Mutating an antibody Fv against a non-haem dioxygenase N-terminal domain-containing protein

The target is a non-haem dioxygenase N-terminal domain-containing protein, possibly just one domain of it. The site spans several strands, their adjoining loops and a helix, mixing hydrophobic and charged side chains.

Target sequence: MGIEYKIKFVMPMDFDPSALLRKLPSPIERSAMAEIYNYAVESDGFYFVDHLVNREIASVALRLFIDEALTHSPSIQIIEP

Starting Fv: VH: EVQLQQSGAELVKPGASVKLSCTASGFDIELYVMHWVKQRPEQGLEWIGRIDVYNDFIKYDPKFQGKATITADTSSNTAYLQLSSLTSEDTAVYYCARLVGKTYWGQGTTLTVSS VL: DIVLTQSQKFMSTSVGDRVSVTCKASQNIDTSLAWYQQKPGQSPKALIYSASYRQSGVPDRFTGSGSGTDFTLTISNVQSEDLAEYFCQQSNSLPYTFGGGTKLEIK

Backbone model:
């Protein structure tokens, strides 16, 4: 159960995910984050899934992936994968 | 220097299991998604699945569900592919890869399943 | 699953020539296509990502083009070291899929 997103943009060759990962909203235990949302950094963008468990936390996380994509491209495409 | 070093060739009997390894140097696998790919001469390249190591978030091609198990160990900077209930159809070269940013592929591991 | 078709399995060319390898997707994948080179006995090497962007260290003579369903890898001024098999790969949808490959021979 959940809503899946593919956030497409031209991924820079020097992309370093560490700064993005440090910003992500997480419960005290990292494993509990995966119950709320999940993601993957892909060759042409980001995969994101909102598990519909905590809308506020998942919305913050999704926005961070969108904001990150927009630092690399003036436009992005979001599709259901 | 980024490098993916895979475990050596395996010769195994049908029905057995095998666990292949892929050790990264020059980057932290916890920050990346690690992919596994099967290659056979007549069937070409087949994507098996991937693991986002930070979240332990795993996706498989449905064809490999139940056949393949992907895991990772951040302390050894190593990703693993376990293949179960081996048959002759599992005879192939298996690659690990990092496909984000500059791409890197391991050298491949040849698995031969023979009675 | 998205099927990628490389209609020519073999191509033959000469040093200095220009050759085009094609890849057709069974549905729209926008620009979510990569090209790989694989030389005999070696692992794949990425050439192009997002349809038209060269990977680091790939010579200018390799160019990718296309979007939607029709994609082309063009090799200008072919060199003897370009003897390889070339594969397309889509990342629009899981599972990721690969084209069947095009073997380029250099005379």
């Amino acid at each position: 159960m959940g809503i899946e997103y593919k956030i497409k943009f031209v991924m820079p060759m020097d992309f370093d995910p560490s700064a993005l990962l440090r910003k992500l909203p997480s419960p005290i235990e990292r494993s509990a984050m995966a119950e709320i949302y999940n993601y993957a950094v892909e060759s042409d963008g980001f995969y994101f899934v909102d598990h519909l468990v905590n809308r506020e936390i998942a919305s913050v996380a999704l926005r961070l992936f969108i904001d990150e994509a927009l630092t690399h491209s003036p436009s992005i495409q979001i599709i259901e994968p | 220097e980024v490098q993916l070093q895979q475990s050596g060739a395996e010769l195994v009997k049908p029905g057995a299991s095998v666990k292949l390894s892929c050790t990264a140097s020059g980057f932290d696998i916890e920050l990346y998604v690690m992919h596994w790919v099967k290659q056979r001469p007549e069937q070409g390249l087949e994507w098996i699945g991937r693991i986002d190591v930070y979240n332990d978030f795993i996706k498989y091609d449905p064809k490999f569900q139940g056949k393949a198990t992907i895991t990772a160990d951040t302390s050894s900077n190593t990703a693993y592919l376990q293949l179960s209930s081996l048959t002759s159809e599992d005879t192939a070269v298996y690659y690990c890869a990092r496909l984000v940013g500059k791409t890197y592929w391991g050298q491949g591991t040849t698995l031969t399943v023979s009675s | 699953d998205i099927v990628l078709t490389q209609s020519q399995k073999f191509m033959s060319t000469s040093v200095g020539d220009r050759v085009s390898v094609t890849c057709k997707a069974s549905q729209n994948i926008d620009t979510s296509l990569a090209w790989y080179q694989q030389k005999p006995g070696q692992s794949p090497k990425a050439l192009i990502y997002s349809a038209s962007y060269r990977q680091s260290g790939v010579p200018d003579r390799f160019t990718g083009s296309g979007s939607g369903t029709d994609f082309t890898l063009t090799i200008s001024n072919v060199q003897s070291e370009d003897l390889a098999e070339y594969f397309c790969q889509q990342s629009n949808s899981l599972p990721y899929t690969f084209g069947g490959g095009t073997k380029l021979e250099i005379k």

HC and LC mark the binder's heavy and light chains, each numbered sequentially. All structures and binding effects are modelled estimates, untested by experiment. Each candidate is compared with the template, the best design so far.

The first candidate, HC Asn55→Tyr, underperforms badly in silico. In CDR-H2, the asparagine hydrogen-bonds to target Asn38 and rests against it and Tyr39. The variant has no reliable pose, so losing that bond in these surroundings is only a possible explanation.

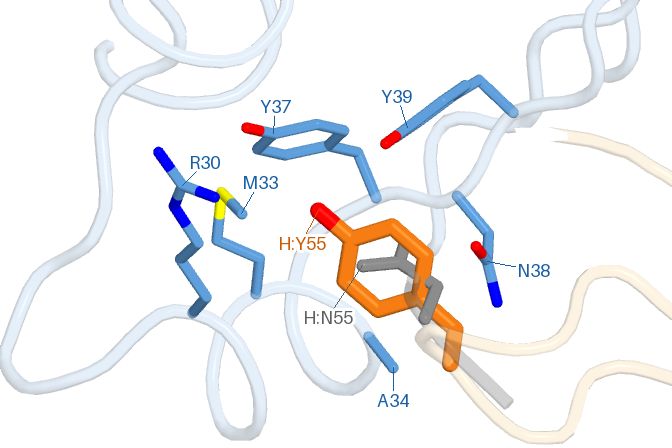
HC Asn55→Tyr near target Asn38 and Tyr39, with the old side chain gray, the new one orange and target residues blue. In every panel, a dashed line is a polar contact in that particular model; a bond that most other predictions lack is treated as absent in the text.

With LC Tyr53→Lys, predicted affinity decreases sharply. This CDR-L2 ring lies against target Val10, and a flexible, charged lysine is plausibly a poor substitute on a hydrophobic spot. The model cannot place the variant with confidence.

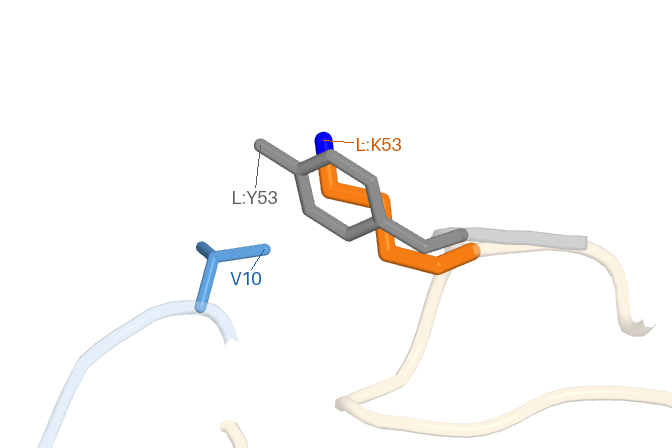
LC Tyr53→Lys beside target Val10.

HC Gly101→Asn makes computed binding go down. The CDR-H3 glycine only grazes target Met11, Pro12 and Met13, next to the backbone hydrogen bond between HC Lys102 and target Met13. No dependable pose emerges, but there may be little room for a side chain here.

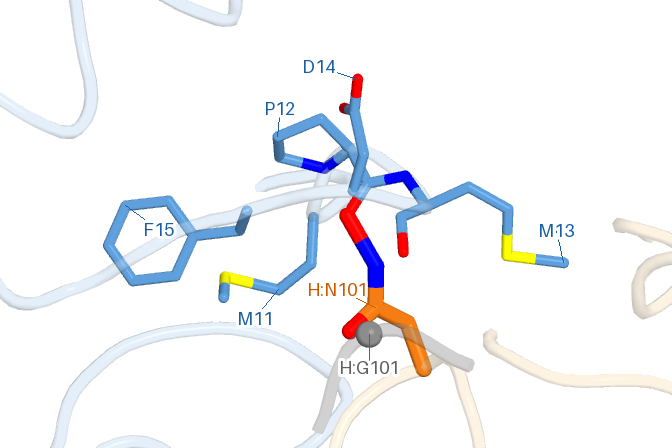
HC Gly101→Asn beside the target stretch from Met11 to Phe15.

For HC Val33→Thr, the modelled interface improves. The CDR-H1 valine sits against target Ala40, whereas the similarly shaped threonine hydrogen-bonds to the backbone of target Val41. HC Asp52 and Asn55 also gain backbone partners, at target Val41 and Tyr39. Satisfying this strand's polar groups apparently outweighs the losses, which include the salt bridge from HC Lys59 to target Glu4. This becomes the template.

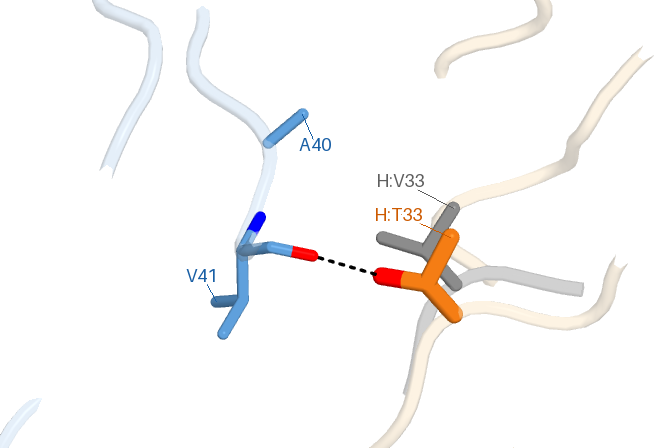
HC Val33→Thr with target Ala40 and Val41.

HC Tyr32→Ile + HC Asp52→Leu + HC Leu99→Glu is far less likely to bind, by the model. In the template, HC Tyr32 covers target Pro17, HC Asp52 contacts target Ala40 and the Val41 backbone, and HC Leu99 brushes target Ser43. The candidate removes a ring and rearranges charges together, and without a trustworthy pose I cannot single out a cause.

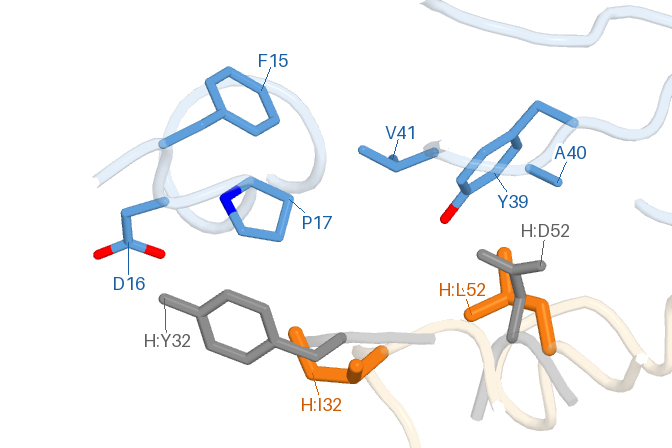
HC Asp52→Leu and HC Tyr32→Ile near target Pro17, Ala40 and Val41.

Computed binding drops steeply with HC Tyr54→Arg + LC Ser32→Thr + LC Ser56→Val. The arginine keeps the tyrosine's contact with target Leu21 and makes a backbone hydrogen bond with target Arg30, but brings like charges close together. LC Thr32 merely touches target Lys8 and Asp44, where serine hydrogen-bonded to both. LC Val56 settles more closely against target Met13. Repulsion and lost hydrogen bonds are both plausible costs, though neither is isolated.

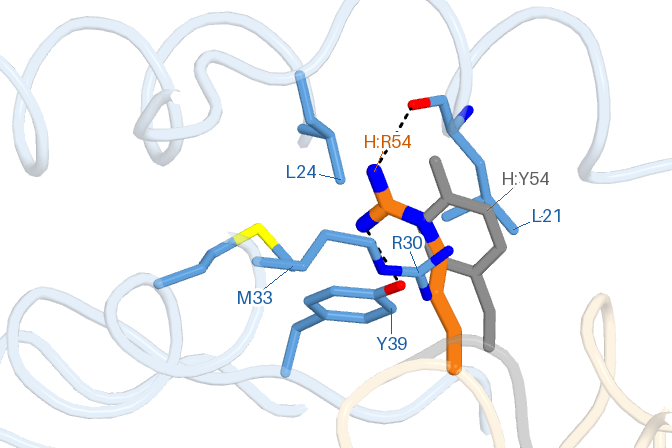
HC Tyr54→Arg with target Leu21, Arg30 and Met33.

HC Asp52→Ala outperforms the template in silico. Alanine keeps the CDR-H2 contact with target Ala40 but gives up the hydrogen bond to the Val41 backbone. HC Tyr54 takes over that bond and gains contact with target Tyr39 and Ala40, while HC Tyr54 and Glu30 both let go of target Arg30. A small, neutral residue probably lets the loop fit the strand better and avoids burying a carboxylate. The alanine is carried forward.

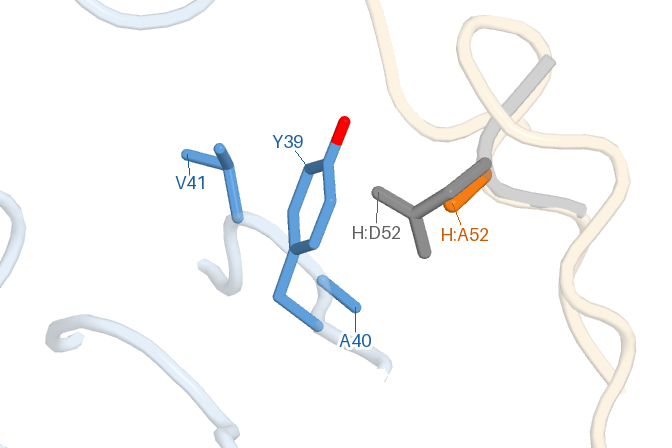
HC Asp52→Ala with target Tyr39, Ala40 and Val41.

With HC Arg50→Met + HC Phe57→Gln + LC Ser32→Tyr, the modelled interface deteriorates severely. HC Arg50 had formed a salt bridge with target Glu42, HC Phe57 had lain against target Asn38, Tyr39 and Tyr47, and LC Ser32 had hydrogen-bonded to target Lys8 and Asp44. Any of these substitutions could be costly, and the variant yields no credible pose to separate them.

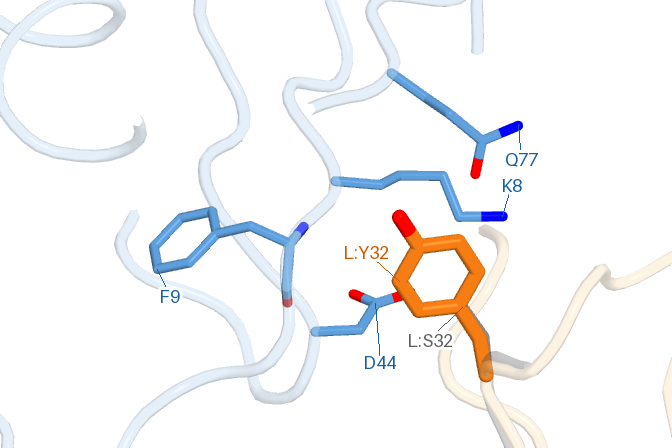
LC Ser32→Tyr, laid onto the earlier design's pose, near target Lys8 and Asp44.

Predicted affinity increases for HC Tyr54→Arg + HC Asn55→Tyr + LC Leu94→Lys. HC Arg54 retains only the tyrosine's contact with target Leu21. HC Tyr55 replaces the asparagine's hydrogen bonds with a backbone-mediated one to target Asn38, stays against Tyr39 and reaches Pro27. In CDR-L3, Lys94 forms a salt bridge with target Glu42, which leucine scarcely reached. HC Leu31 and Phe57 also pick up target Leu21 and Val49, respectively.

All three mutations enter the template, with no way to credit one alone. Both HC mutations appeared in earlier losing candidates, so context seems to matter: HC Thr33 and Ala52 are now in place together, and HC Arg54 shows no close approach to target Arg30.

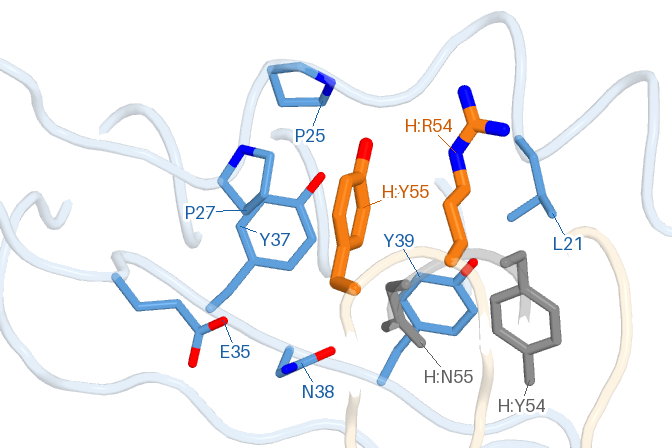
HC Asn55→Tyr and HC Tyr54→Arg with target Leu21, Pro27, Asn38 and Tyr39.

LC Asn92→His leaves computed binding about the same. Histidine preserves this CDR-L3 position's hydrogen bond to target Lys8, so it probably does the same job. LC Ser32 regains a bond to that lysine, lost in the previous step, without evident benefit. The template keeps asparagine.

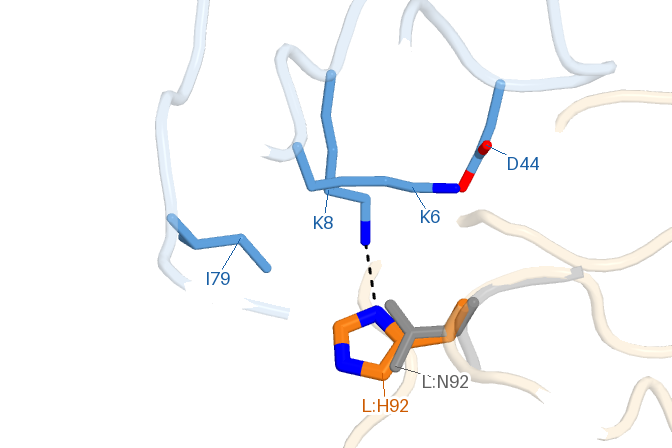
LC Asn92→His near target Lys6, Lys8 and Asp44.

HC Leu31→Ile + HC Lys102→Leu + LC Asp30→Lys underperforms by a wide margin in silico. HC Leu31 had rested on target Ser18 and Leu21, HC Lys102 had paired backbones with target Met13, and LC Asp30 had formed a salt bridge with target Lys8. Putting a lysine opposite a lysine is the obvious suspect, but the pose is uncertain and the other mutations may contribute.

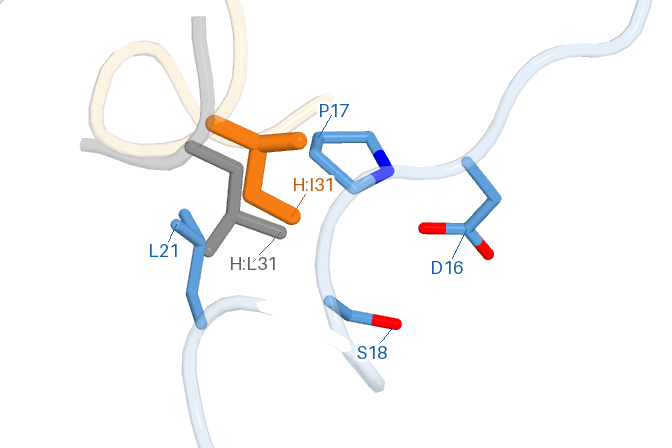
HC Leu31→Ile, laid onto the earlier design's pose, near target Pro17, Ser18 and Leu21.

After HC Arg54→Gly, the design is much less likely to bind, by the model. The contact with target Leu21 disappears, and HC Tyr55 loses target Pro27 and its bond to Asn38. Instead, HC Gly54 and Glu30 engage target Arg30, and HC Tyr55 meets target Met33. My inference is that a substantial side chain at HC 54 covers Leu21 and holds its neighbour in position.

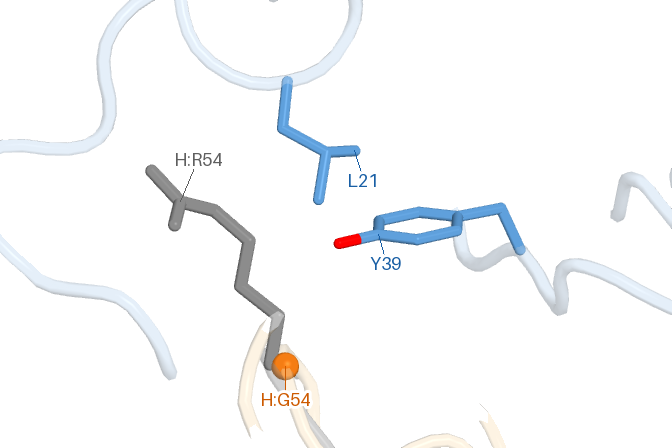
HC Arg54→Gly with target Leu21 and Tyr39.

Predicted affinity holds roughly steady with HC Glu30→Val. Either side chain at this CDR-H1 position only skims target Leu21. The glutamate's original salt bridge is already absent from the template, so there is presumably little to lose. The mutation is not kept.

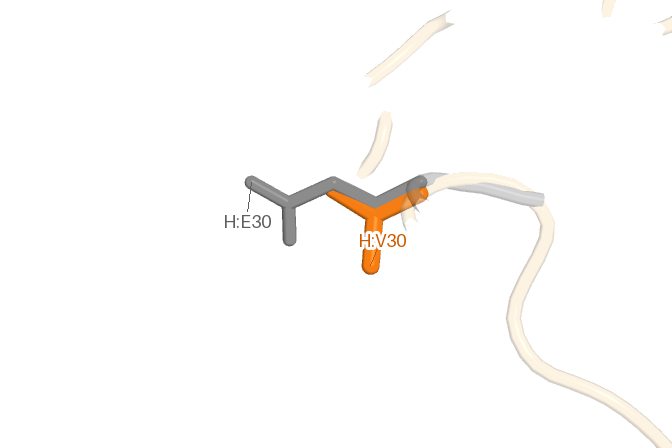
HC Glu30→Val, with no target residue near enough to be drawn.

For LC Arg54→Val, the modelled interface is essentially unchanged. Both residues sit at the rim in CDR-L2, hardly reaching target Met13. LC Ser56 loses its contact with that methionine, apparently at little cost. The template stays as it is.

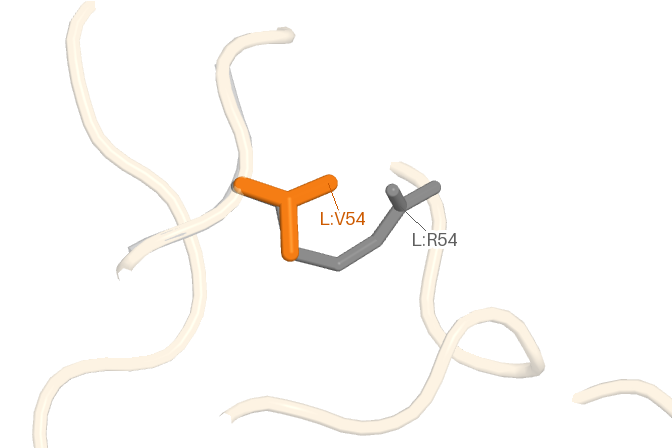
LC Arg54→Val, with no target residue within drawing distance.

HC Gly101→Val sends computed binding down. Valine presses against target Met11, Pro12 and Met13, much more contact than glycine offers, but the backbone hydrogen bond from HC Lys102 to target Met13 is lost. Together with the asparagine result, this suggests that glycine allows the two backbones to meet and that added bulk interferes.

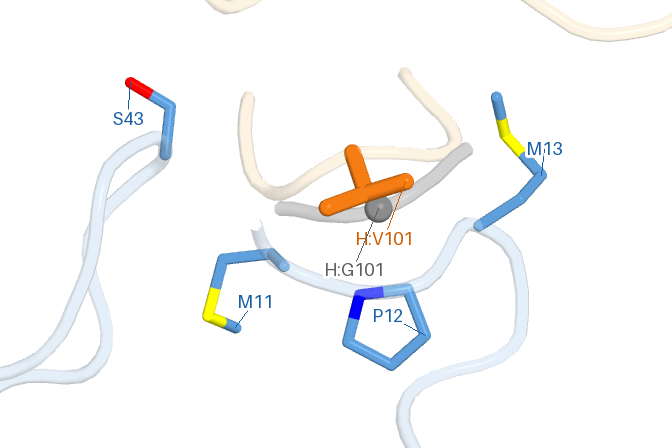
HC Gly101→Val with target Met11, Pro12, Met13 and Ser43.

With LC Ser32→Ile, predicted affinity decreases greatly. The CDR-L1 serine hydrogen-bonds to target Asp44, while isoleucine only puts a hydrocarbon against Asp44 and Lys8. Covering charged groups without offering a polar partner is a likely penalty. Threonine and tyrosine here also belonged to losing candidates, although alongside other mutations.

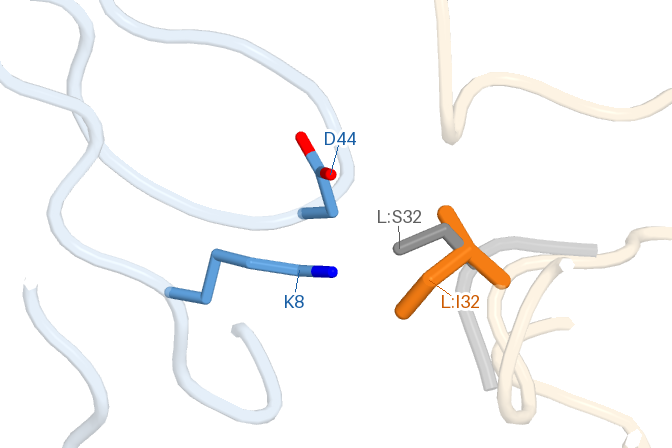
LC Ser32→Ile with target Lys8 and Asp44.

The best design overall carries HC Val33→Thr + HC Asp52→Ala + HC Tyr54→Arg + HC Asn55→Tyr + LC Leu94→Lys. It far outperforms the starting Fv in silico, and its interface is predicted with confidence.

Final Fv: VH: EVQLQQSGAELVKPGASVKLSCTASGFDIELYTMHWVKQRPEQGLEWIGRIAVRYDFIKYDPKFQGKATITADTSSNTAYLQLSSLTSEDTAVYYCARLVGKTYWGQGTTLTVSS VL: DIVLTQSQKFMSTSVGDRVSVTCKASQNIDTSLAWYQQKPGQSPKALIYSASYRQSGVPDRFTGSGSGTDFTLTISNVQSEDLAEYFCQQSNSKPYTFGGGTKLEIK

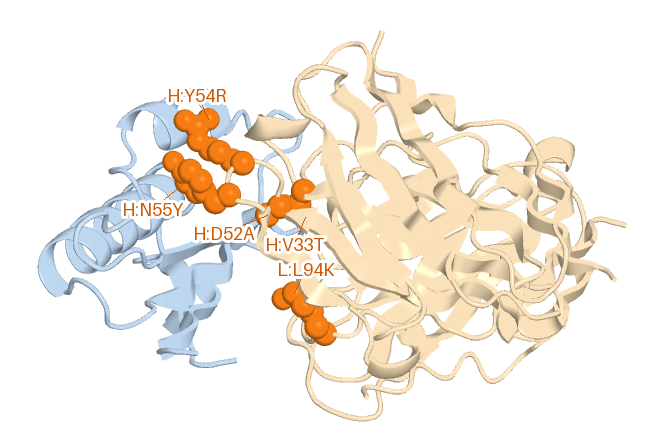
The whole final complex, with the target pale blue, the binder pale orange and side chains that differ from the start as orange spheres.

So what does this target want? Along its Asn38 to Glu42 strand, the predictions favor a small hydrogen-bonding residue at HC 33 and a small neutral one at HC 52. Aromatics at HC 55 and 57 cover target Pro27, Tyr39, Tyr47 and Val49, though HC Tyr55 is favored only with its accompanying mutations. Target Leu21 appears to need a sizeable side chain at HC 54, supported by HC Leu31, and target Val10 suits the ring of LC Tyr53.

The favored design also matches the target's charges: HC Arg50 and LC Lys94 face Glu42, HC Lys59 faces Glu4, and LC Asp30 faces Lys8, although none of these pairs is tested alone. The predictions favor serine at LC 32 for target Asp44, and glycine at HC 101 beside the backbone pairing with target Met13. HC 30 and LC 54 tolerate valine, and LC 92 tolerates histidine. By the model, the things to avoid are bulk at HC 101, a hydrophobic side chain at LC 32, lysine at LC 53, glycine at HC 54 and probably positive charges close to target Lys8 or Arg30.